The target is the effector-associated constant component EACC1 from an unclassified Streptomyces.

Target sequence: MSELTIRFDGDDQEVAAHVKSLVGYLKDTEKLARAKIEAVKKPTKPGQMGGLEDFLRMFAEDPRVFIAALGMVGGWMNWLTPRRAPENFTVSVTCPNGAVISGTVRSAADASRLQEQLRRDCLPCEGAG

Starting minibinder: SKEEEEAEKLEREIFGFGYRRFGRKMKREEKEKGITKEDRKEFERGMRKNRRNFRKDMRALIRAEAQ

The predicted pose of the binder on its target:
């Protein structure tokens, strides 16, 4: 039912680190949530062993699982904000309805604001009717 | 109700189990990176807010499916 992608701005190494971190966090609960979570890699250059992680894709047929995953993304952003460097990382979420929600996360307030926007605009609830 | 019971089960698995995993990472980073007890308290506050929001969103979903 629901597909979601998450992208980050930054240099290639920083983006790959964020993707790996979020995928690792989400996969720890994957069997509980029954979502499929994939790190999509960049195309490789000749002679290069495997590409860096580029963005995250998640598939969830059950909307309850989808809501759970968004909550976990929120928790992950909260965990990052006290220790982030560089101070401005930008996350972009493409929701199942095609909406793109993005924001720069520099503080807990930014993370909270982005989470509220995701909850408002990205969830498959009665607001879609 | 059955739908409410399933939502509560998901809540416990995500915010109980996932929270414990974050707690282990936070403890490791406290030793290595100097994360303070105040940082941990702020994280716990944020997670409680996320848990509340999860409950709200699940109830909204259940209402929408019942129509």
């Amino acid at each position: 039912m629901s597909e979601l992608t998450i992208r980050f701005d930054g240099d290639d190494q920083e983006v790959a680190a964020h993707v790996k971190s979020l995928v690792g966090y989400l996969k720890d609960t994957e069997k509980l949530a029954r979502a499929k979570i994939e790190a999509v890699k960049k195309p490789t250059k000749p002679g290069q062993m495997g590409g860096l992680e580029d963005f995250l894709r998640m598939f969830a047929e059950d909307p309850r699982v989808f809501i759970a995953a968004l909550g976990m993304v929120g928790g992950w952003m909260n965990w990052l904000t006290p220790r982030r460097a560089p101070e401005n990382f930008t996350v972009s979420v493409t929701c199942p309805n095609g909406a793109v929600i993005s924001g720069t996360v520099r503080s807990a307030a930014d993370a909270s604001r982005l989470q509220e926007q995701l909850r408002r605009d990205c969830l498959p609830c009665e607001g879609a009717g | 109700s059955k739908e409410e019971e399933e939502a509560e089960k998901l809540e416990r698995e995500i915010f109980g189990f996932g929270y414990r995993r974050f707690g282990r990472k936070m403890k490791r980073e406290e030793k290595e990176k100097g994360i303070t007890k105040e940082d941990r308290k702020e994280f716990e506050r944020g997670m409680r807010k996320n848990r509340r929001n999860f409950r709200k969103d699940m109830r909204a979903l259940i209402r929408a499916e019942a129509q």

All structures and effects described here come from computation, and none has been measured in an experiment.

## Round 1: R21→I

R21, in the binder's first helix, forms a salt bridge with target D28. Changing it to isoleucine leaves predicted binding about the same, so the starting design remains the baseline. I21 makes no lasting target contact, while binder E29 gains a salt bridge with target R83 and binder K33 brings a like charge near that arginine. The original bridge may be worth little, or its loss may be offset.

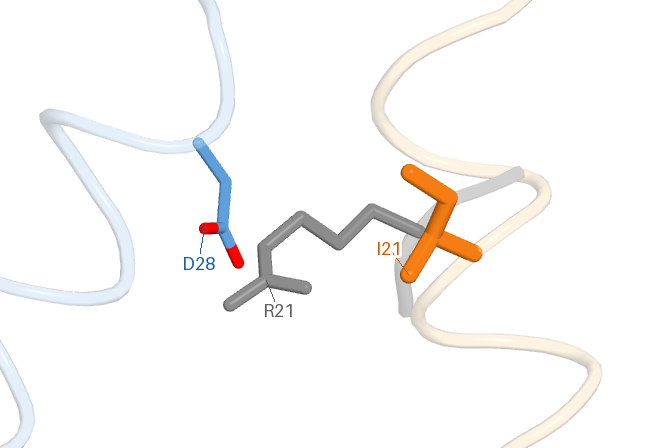
R21→I beside target D28, with the old side chain in gray, the new one in orange and the target in blue. In every panel, a dashed line is a polar contact in that particular model; the description keeps to bonds found in a majority of the models.

## Round 2: E65→L

Near the end of the binder's second helix, E65 pairs with target R64. With leucine here, the modelled interface neither improves nor deteriorates, and the baseline stays. L65 has no stable partner, which suggests that this salt bridge is dispensable.

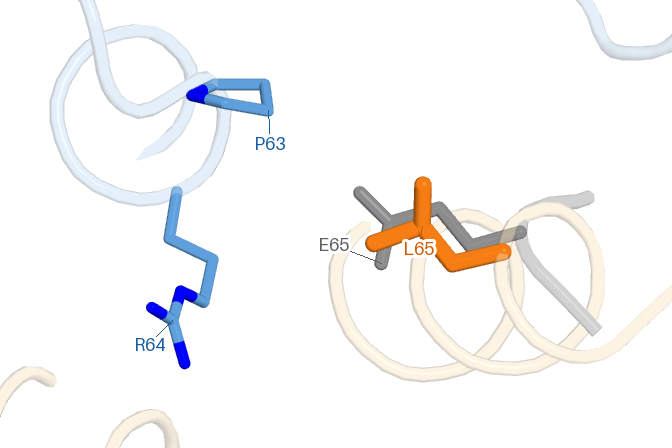
E65→L with target P63 and R64.

## Round 3: E3→M

Binder E3, early in the first helix, only grazes target R64. Methionine makes no real difference to predicted binding and is not kept. It finds no steady contact, probably because it lies too far out. The bridge from binder E29 to target R83 appears again, without evident benefit.

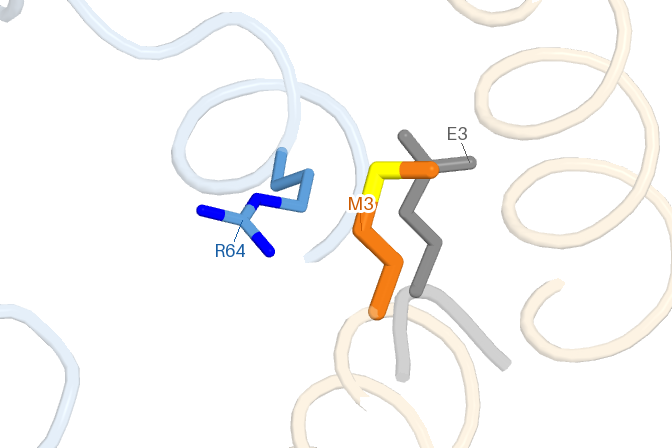
E3→M with target R64.

## Round 4: M58→V

M58 in the binder's second helix rests against target R64 and I67. The modelled interface holds level with valine, and the baseline is unchanged. V58 reaches the same residues, so a smaller hydrophobic side chain seems sufficient.

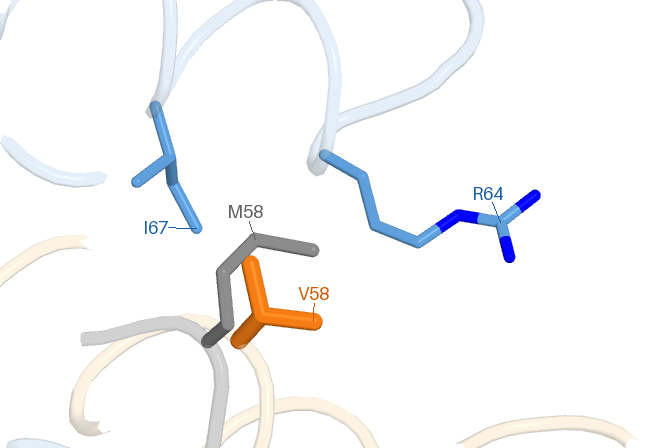
M58→V with target R64 and I67.

## Round 5: I35→L

I35 sits in the binder's loop and brushes target R83. Predicted binding is much the same with leucine, which is not adopted. L35 touches R83 just as lightly, so the branching of this side chain appears unimportant.

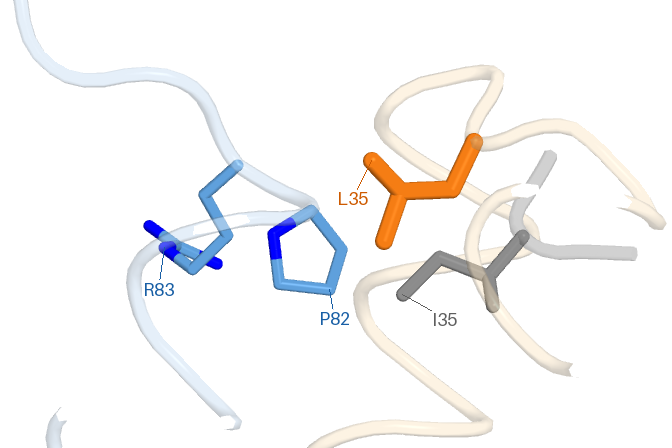
I35→L with target P82 and R83.

## Round 6: F43→W

Binder F43, in the second helix, lies against target W79. Tryptophan is predicted to bind about equally well, so phenylalanine stays. W43 keeps the W79 contact, adds target N78 and hydrogen-bonds to the backbone of target G75. The contacts do not explain why these additions bring no gain.

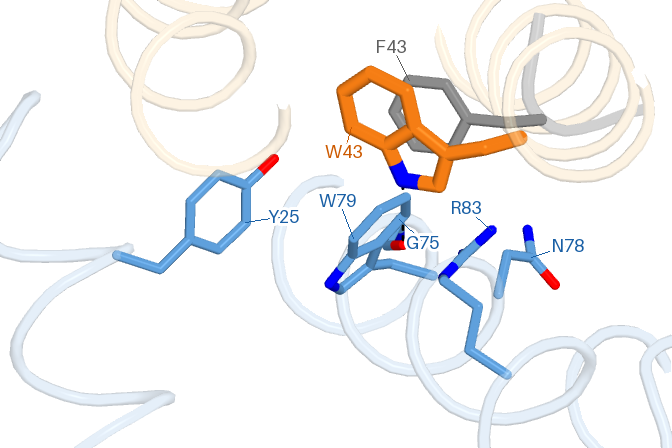
F43→W with target Y25, G75, N78, W79 and R83.

## Round 7: R21→Y

Binder R21, still paired with target D28, now becomes tyrosine. This change is predicted to strengthen binding greatly, and it enters the baseline.

Y21 gives up the salt bridge and lies against target Y25. Along the same helix, binder F17 gains contacts with target Y25 and D28, and binder E13 forms a salt bridge with target K31. Isoleucine brought no such gain, so removing the charge is not enough. The aromatic ring probably supplies the reach and flat surface needed to meet Y25, helping the first helix settle against the target.

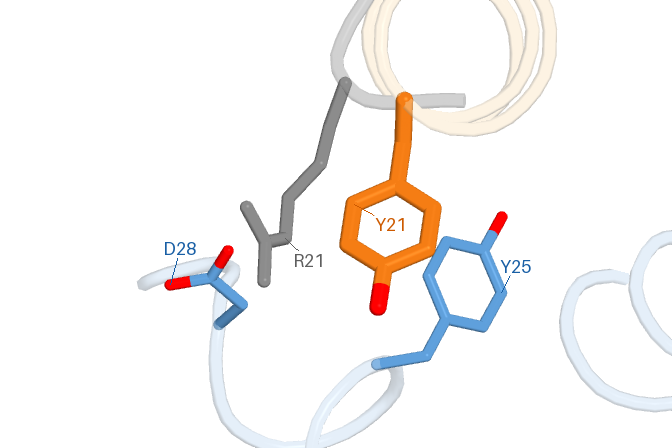
R21→Y with target Y25 and D28.

## Round 8: F54→A

F54, in the binder's second helix, covers target I67 and A68. Cutting it back to alanine is predicted to impair binding, and the change is dropped. A54 scarcely reaches I67. Binder F15 gains a contact with target G71, but binder L10 loses target A68 and binder F17 loses target M72. The large ring likely both fills a hydrophobic patch and helps position the other helix.

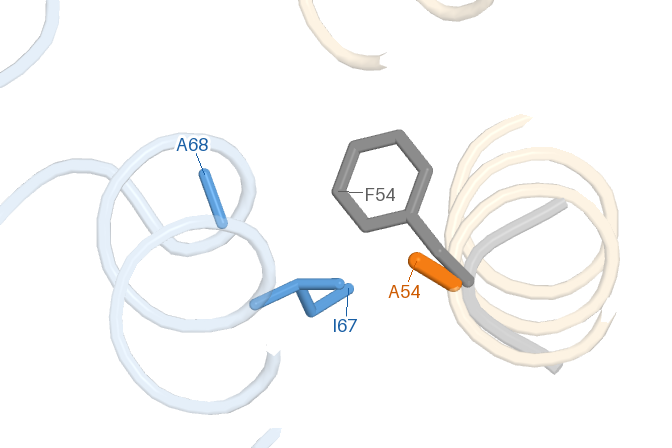
F54→A with target I67 and A68.

## Round 9: F17→G

In the baseline, F17 of the binder's first helix contacts target Y25, D28, T29 and M72. The modelled interface deteriorates with glycine, so F17 is retained. G17 has no persistent contact with the target. Lost packing is the simplest explanation, although glycine's flexibility may also destabilize the helix.

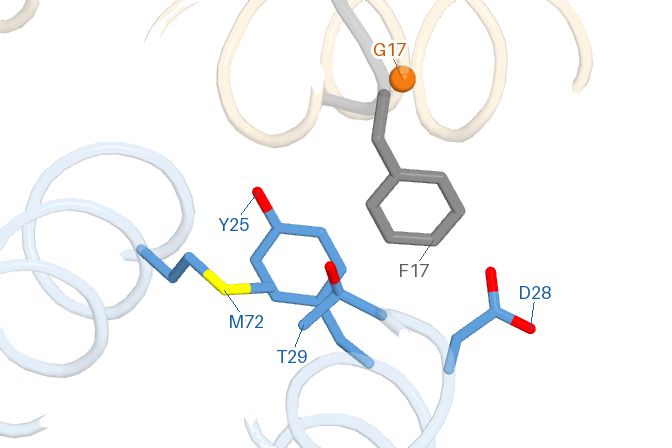
F17→G with target Y25, D28, T29 and M72.

## Round 10: I35→F

The binder's loop residue I35 now rests on target P82 and R83. Phenylalanine has little effect on predicted binding and is not carried forward. Despite its size, F35 only skims R83. Together with the leucine result, this suggests that the interface depends little on this position.

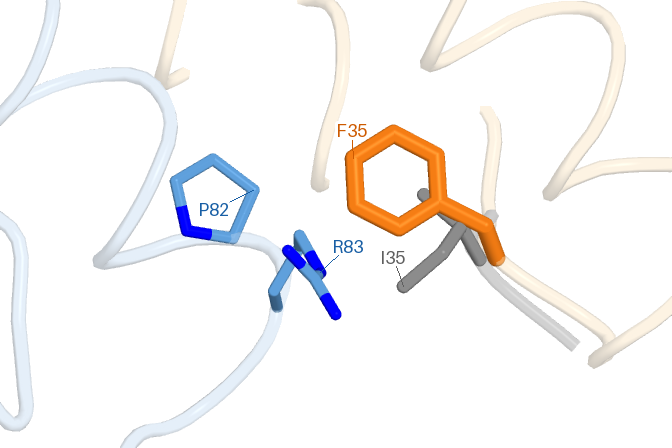
I35→F with target P82 and R83.

## Round 11: E13→Q

Binder E13, in the first helix, lies along target K31 and forms a salt bridge with it. Glutamine, similar in size but uncharged, is predicted to weaken binding, and the baseline keeps E13. Q13 contacts target L32 instead of K31. Because the shape changes so little, the negative charge is probably what matters, in contrast to binder position 65.

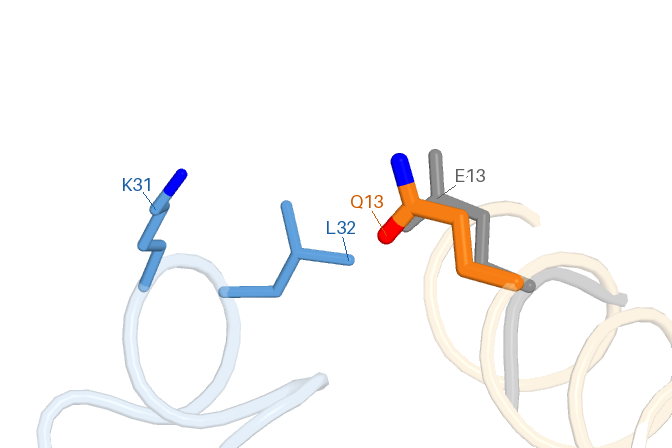
E13→Q with target K31 and L32.

## Round 12: G46→T

G46, in the binder's second helix, hydrogen-bonds through its backbone to target N78. With threonine the modelled interface deteriorates, so glycine stays.

T46 touches N78 without that bond. Binder N50 gains a hydrogen bond to target Q115, but binder E13, F22 and K49 lose their respective interactions with target K31, G75 and S112. Such scattered losses suggest that a branched side chain at this close approach shifts the whole binder.

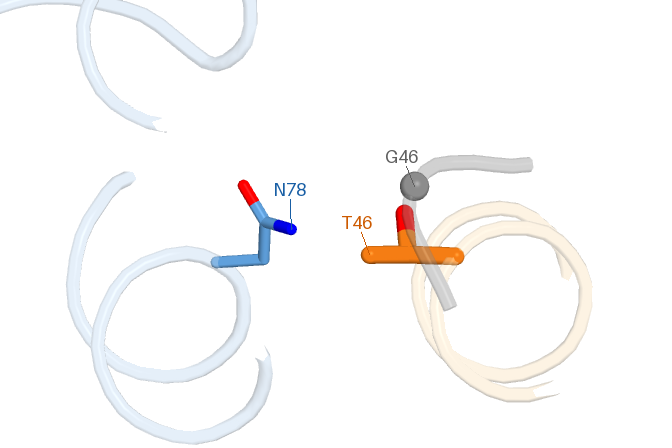
G46→T with target N78.

## Round 13: G18→M

Binder G18, in the first helix, makes only glancing contact with target Y25. The modelled interface improves greatly with methionine, which joins Y21 in the baseline.

M18 packs against target G71 and M72, although binder L10 loses its contact with target A68. Since G71 has no side chain, it likely leaves a hollow on the target helix that flexible, nonpolar methionine can fill. A binder glycine can thus mark unused space, as it seems to here, or a tight fit, as it seems to at position 46.

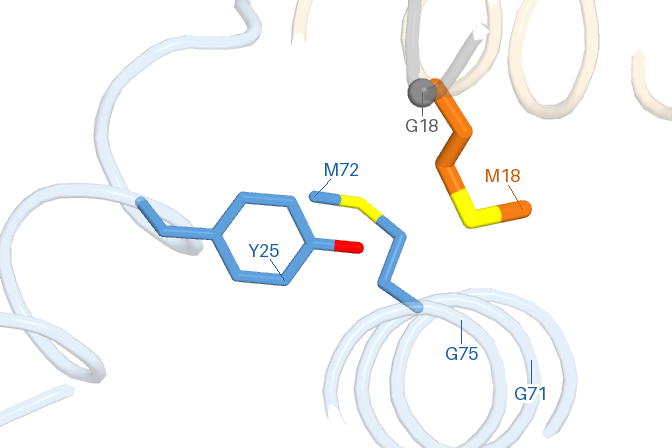
G18→M with target Y25, G71, M72 and G75.

## Round 14: A64→I

A64, late in the binder's second helix, is just within reach of target C125. Isoleucine leaves predicted binding essentially unchanged and is not kept. I64 sits more fully against C125, but extra packing at this edge apparently adds little.

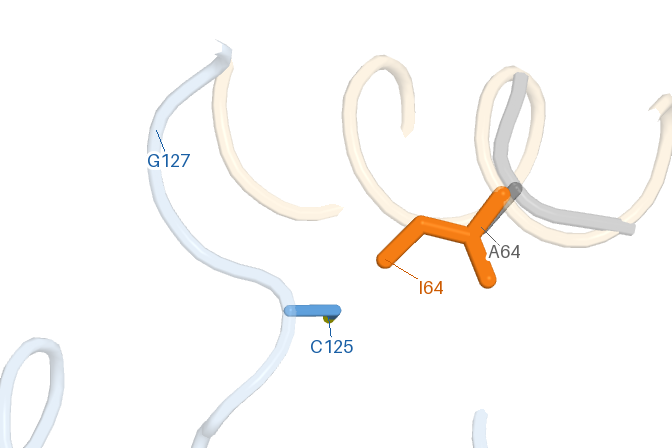
A64→I with target C125 and G127.

## Round 15: N50→Y

Binder N50, midway along the second helix, hydrogen-bonds to the backbone of target G71. Tyrosine is predicted to impair binding severely, and the baseline stands.

Y50 contacts target G74, G75, N78, S112 and Q115, and bonds to the backbone of S112 in place of G71. The backbone hydrogen bond to target N78 passes from binder G46 to F43, while binder M18 loses target G71 and binder M47 loses target G75. The bulky ring probably acts as a wedge, making its own contacts at the expense of its neighbors' fit.

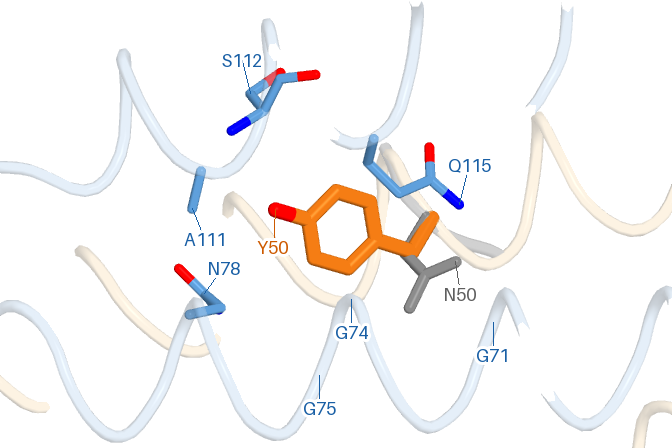
N50→Y with target G71, G74, G75, N78, S112 and Q115.

## Round 16: A64→K

Binder A64, with its faint contact to target C125, next becomes lysine. The modelled interface is about as good as before, and alanine remains. K64 only brushes target P124, C125 and E126, forming no salt bridge with the glutamate. This position seems indifferent to both added bulk and positive charge.

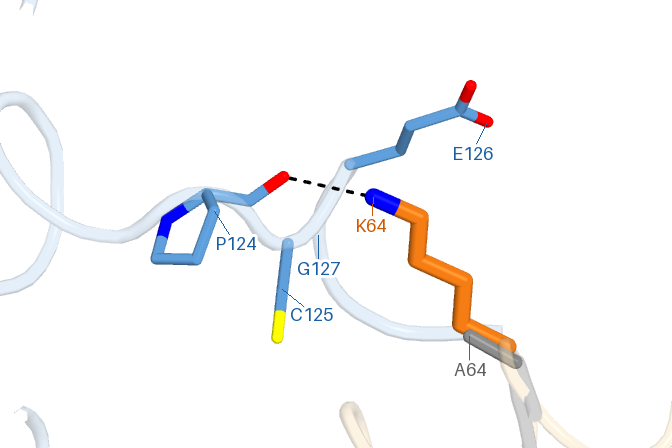
A64→K with target P124, C125, E126 and G127.

## Round 17: I14→V

I14, in the binder's first helix, touches target K31, A68 and M72. Shortening it to valine has no clear effect on predicted binding, so the baseline is retained. V14 keeps only the K31 contact. Binder F54, F17 and M18 cover A68 and M72 in the baseline, which may make the loss tolerable.

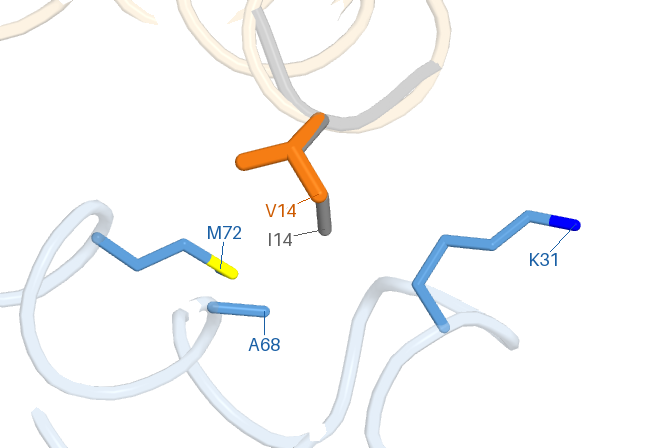
I14→V with target K31, A68 and M72.

## Round 18: E42→L

Binder E42, in the second helix, leans on target A108. Leucine is predicted neither to strengthen nor to weaken binding, and it is not adopted. L42 hardly meets A108, so its greater hydrophobicity probably goes unused.

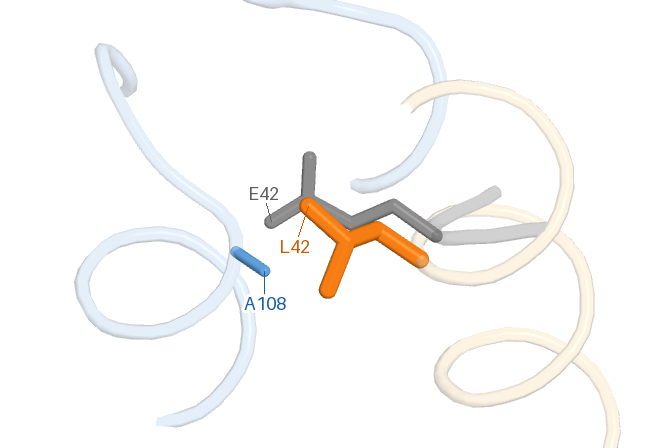
E42→L with target A108.

## The resulting design and what the target favors

The best design carries R21→Y and G18→M, and it is predicted to bind far better than the starting minibinder.

Final sequence: SKEEEEAEKLEREIFGFMYRYFGRKMKREEKEKGITKEDRKEFERGMRKNRRNFRKDMRALIRAEAQ

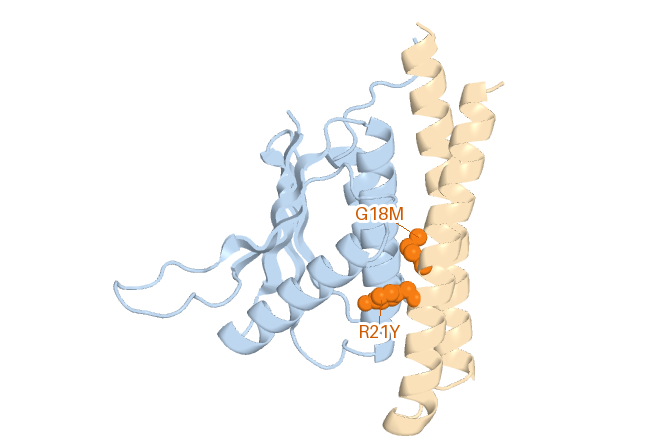
The final complex, with the target in pale blue, the binder in pale orange and the changed side chains M18 and Y21 as orange spheres.

On the binder's first helix, the predictions favor aromatic and other large nonpolar side chains: tyrosine at 21 against target Y25, phenylalanine at 17 across target Y25, D28, T29 and M72, and methionine at 18 against target G71 and M72. They also favor a negative charge at 13, opposite target K31. Binder F22 and M26 extend the modelled surface to target W79, though neither is tested by a change.

On the second helix, the predictions favor a large hydrophobic residue at 54 over target I67 and A68. Where that helix passes close to target G71 and N78, they prefer compact residues that keep their hydrogen bonds, namely asparagine at 50 and glycine at 46. Binder positions 3, 14, 35, 42, 43, 58, 64 and 65 tolerate the changes tried but show no predicted gain from them.

The changes to avoid, by these predictions, are stripping the rings from binder positions 17 and 54, neutralizing 13, and adding bulk at 46 or 50. A larger side chain appears to help where the target has room for it and the surrounding fit is largely preserved.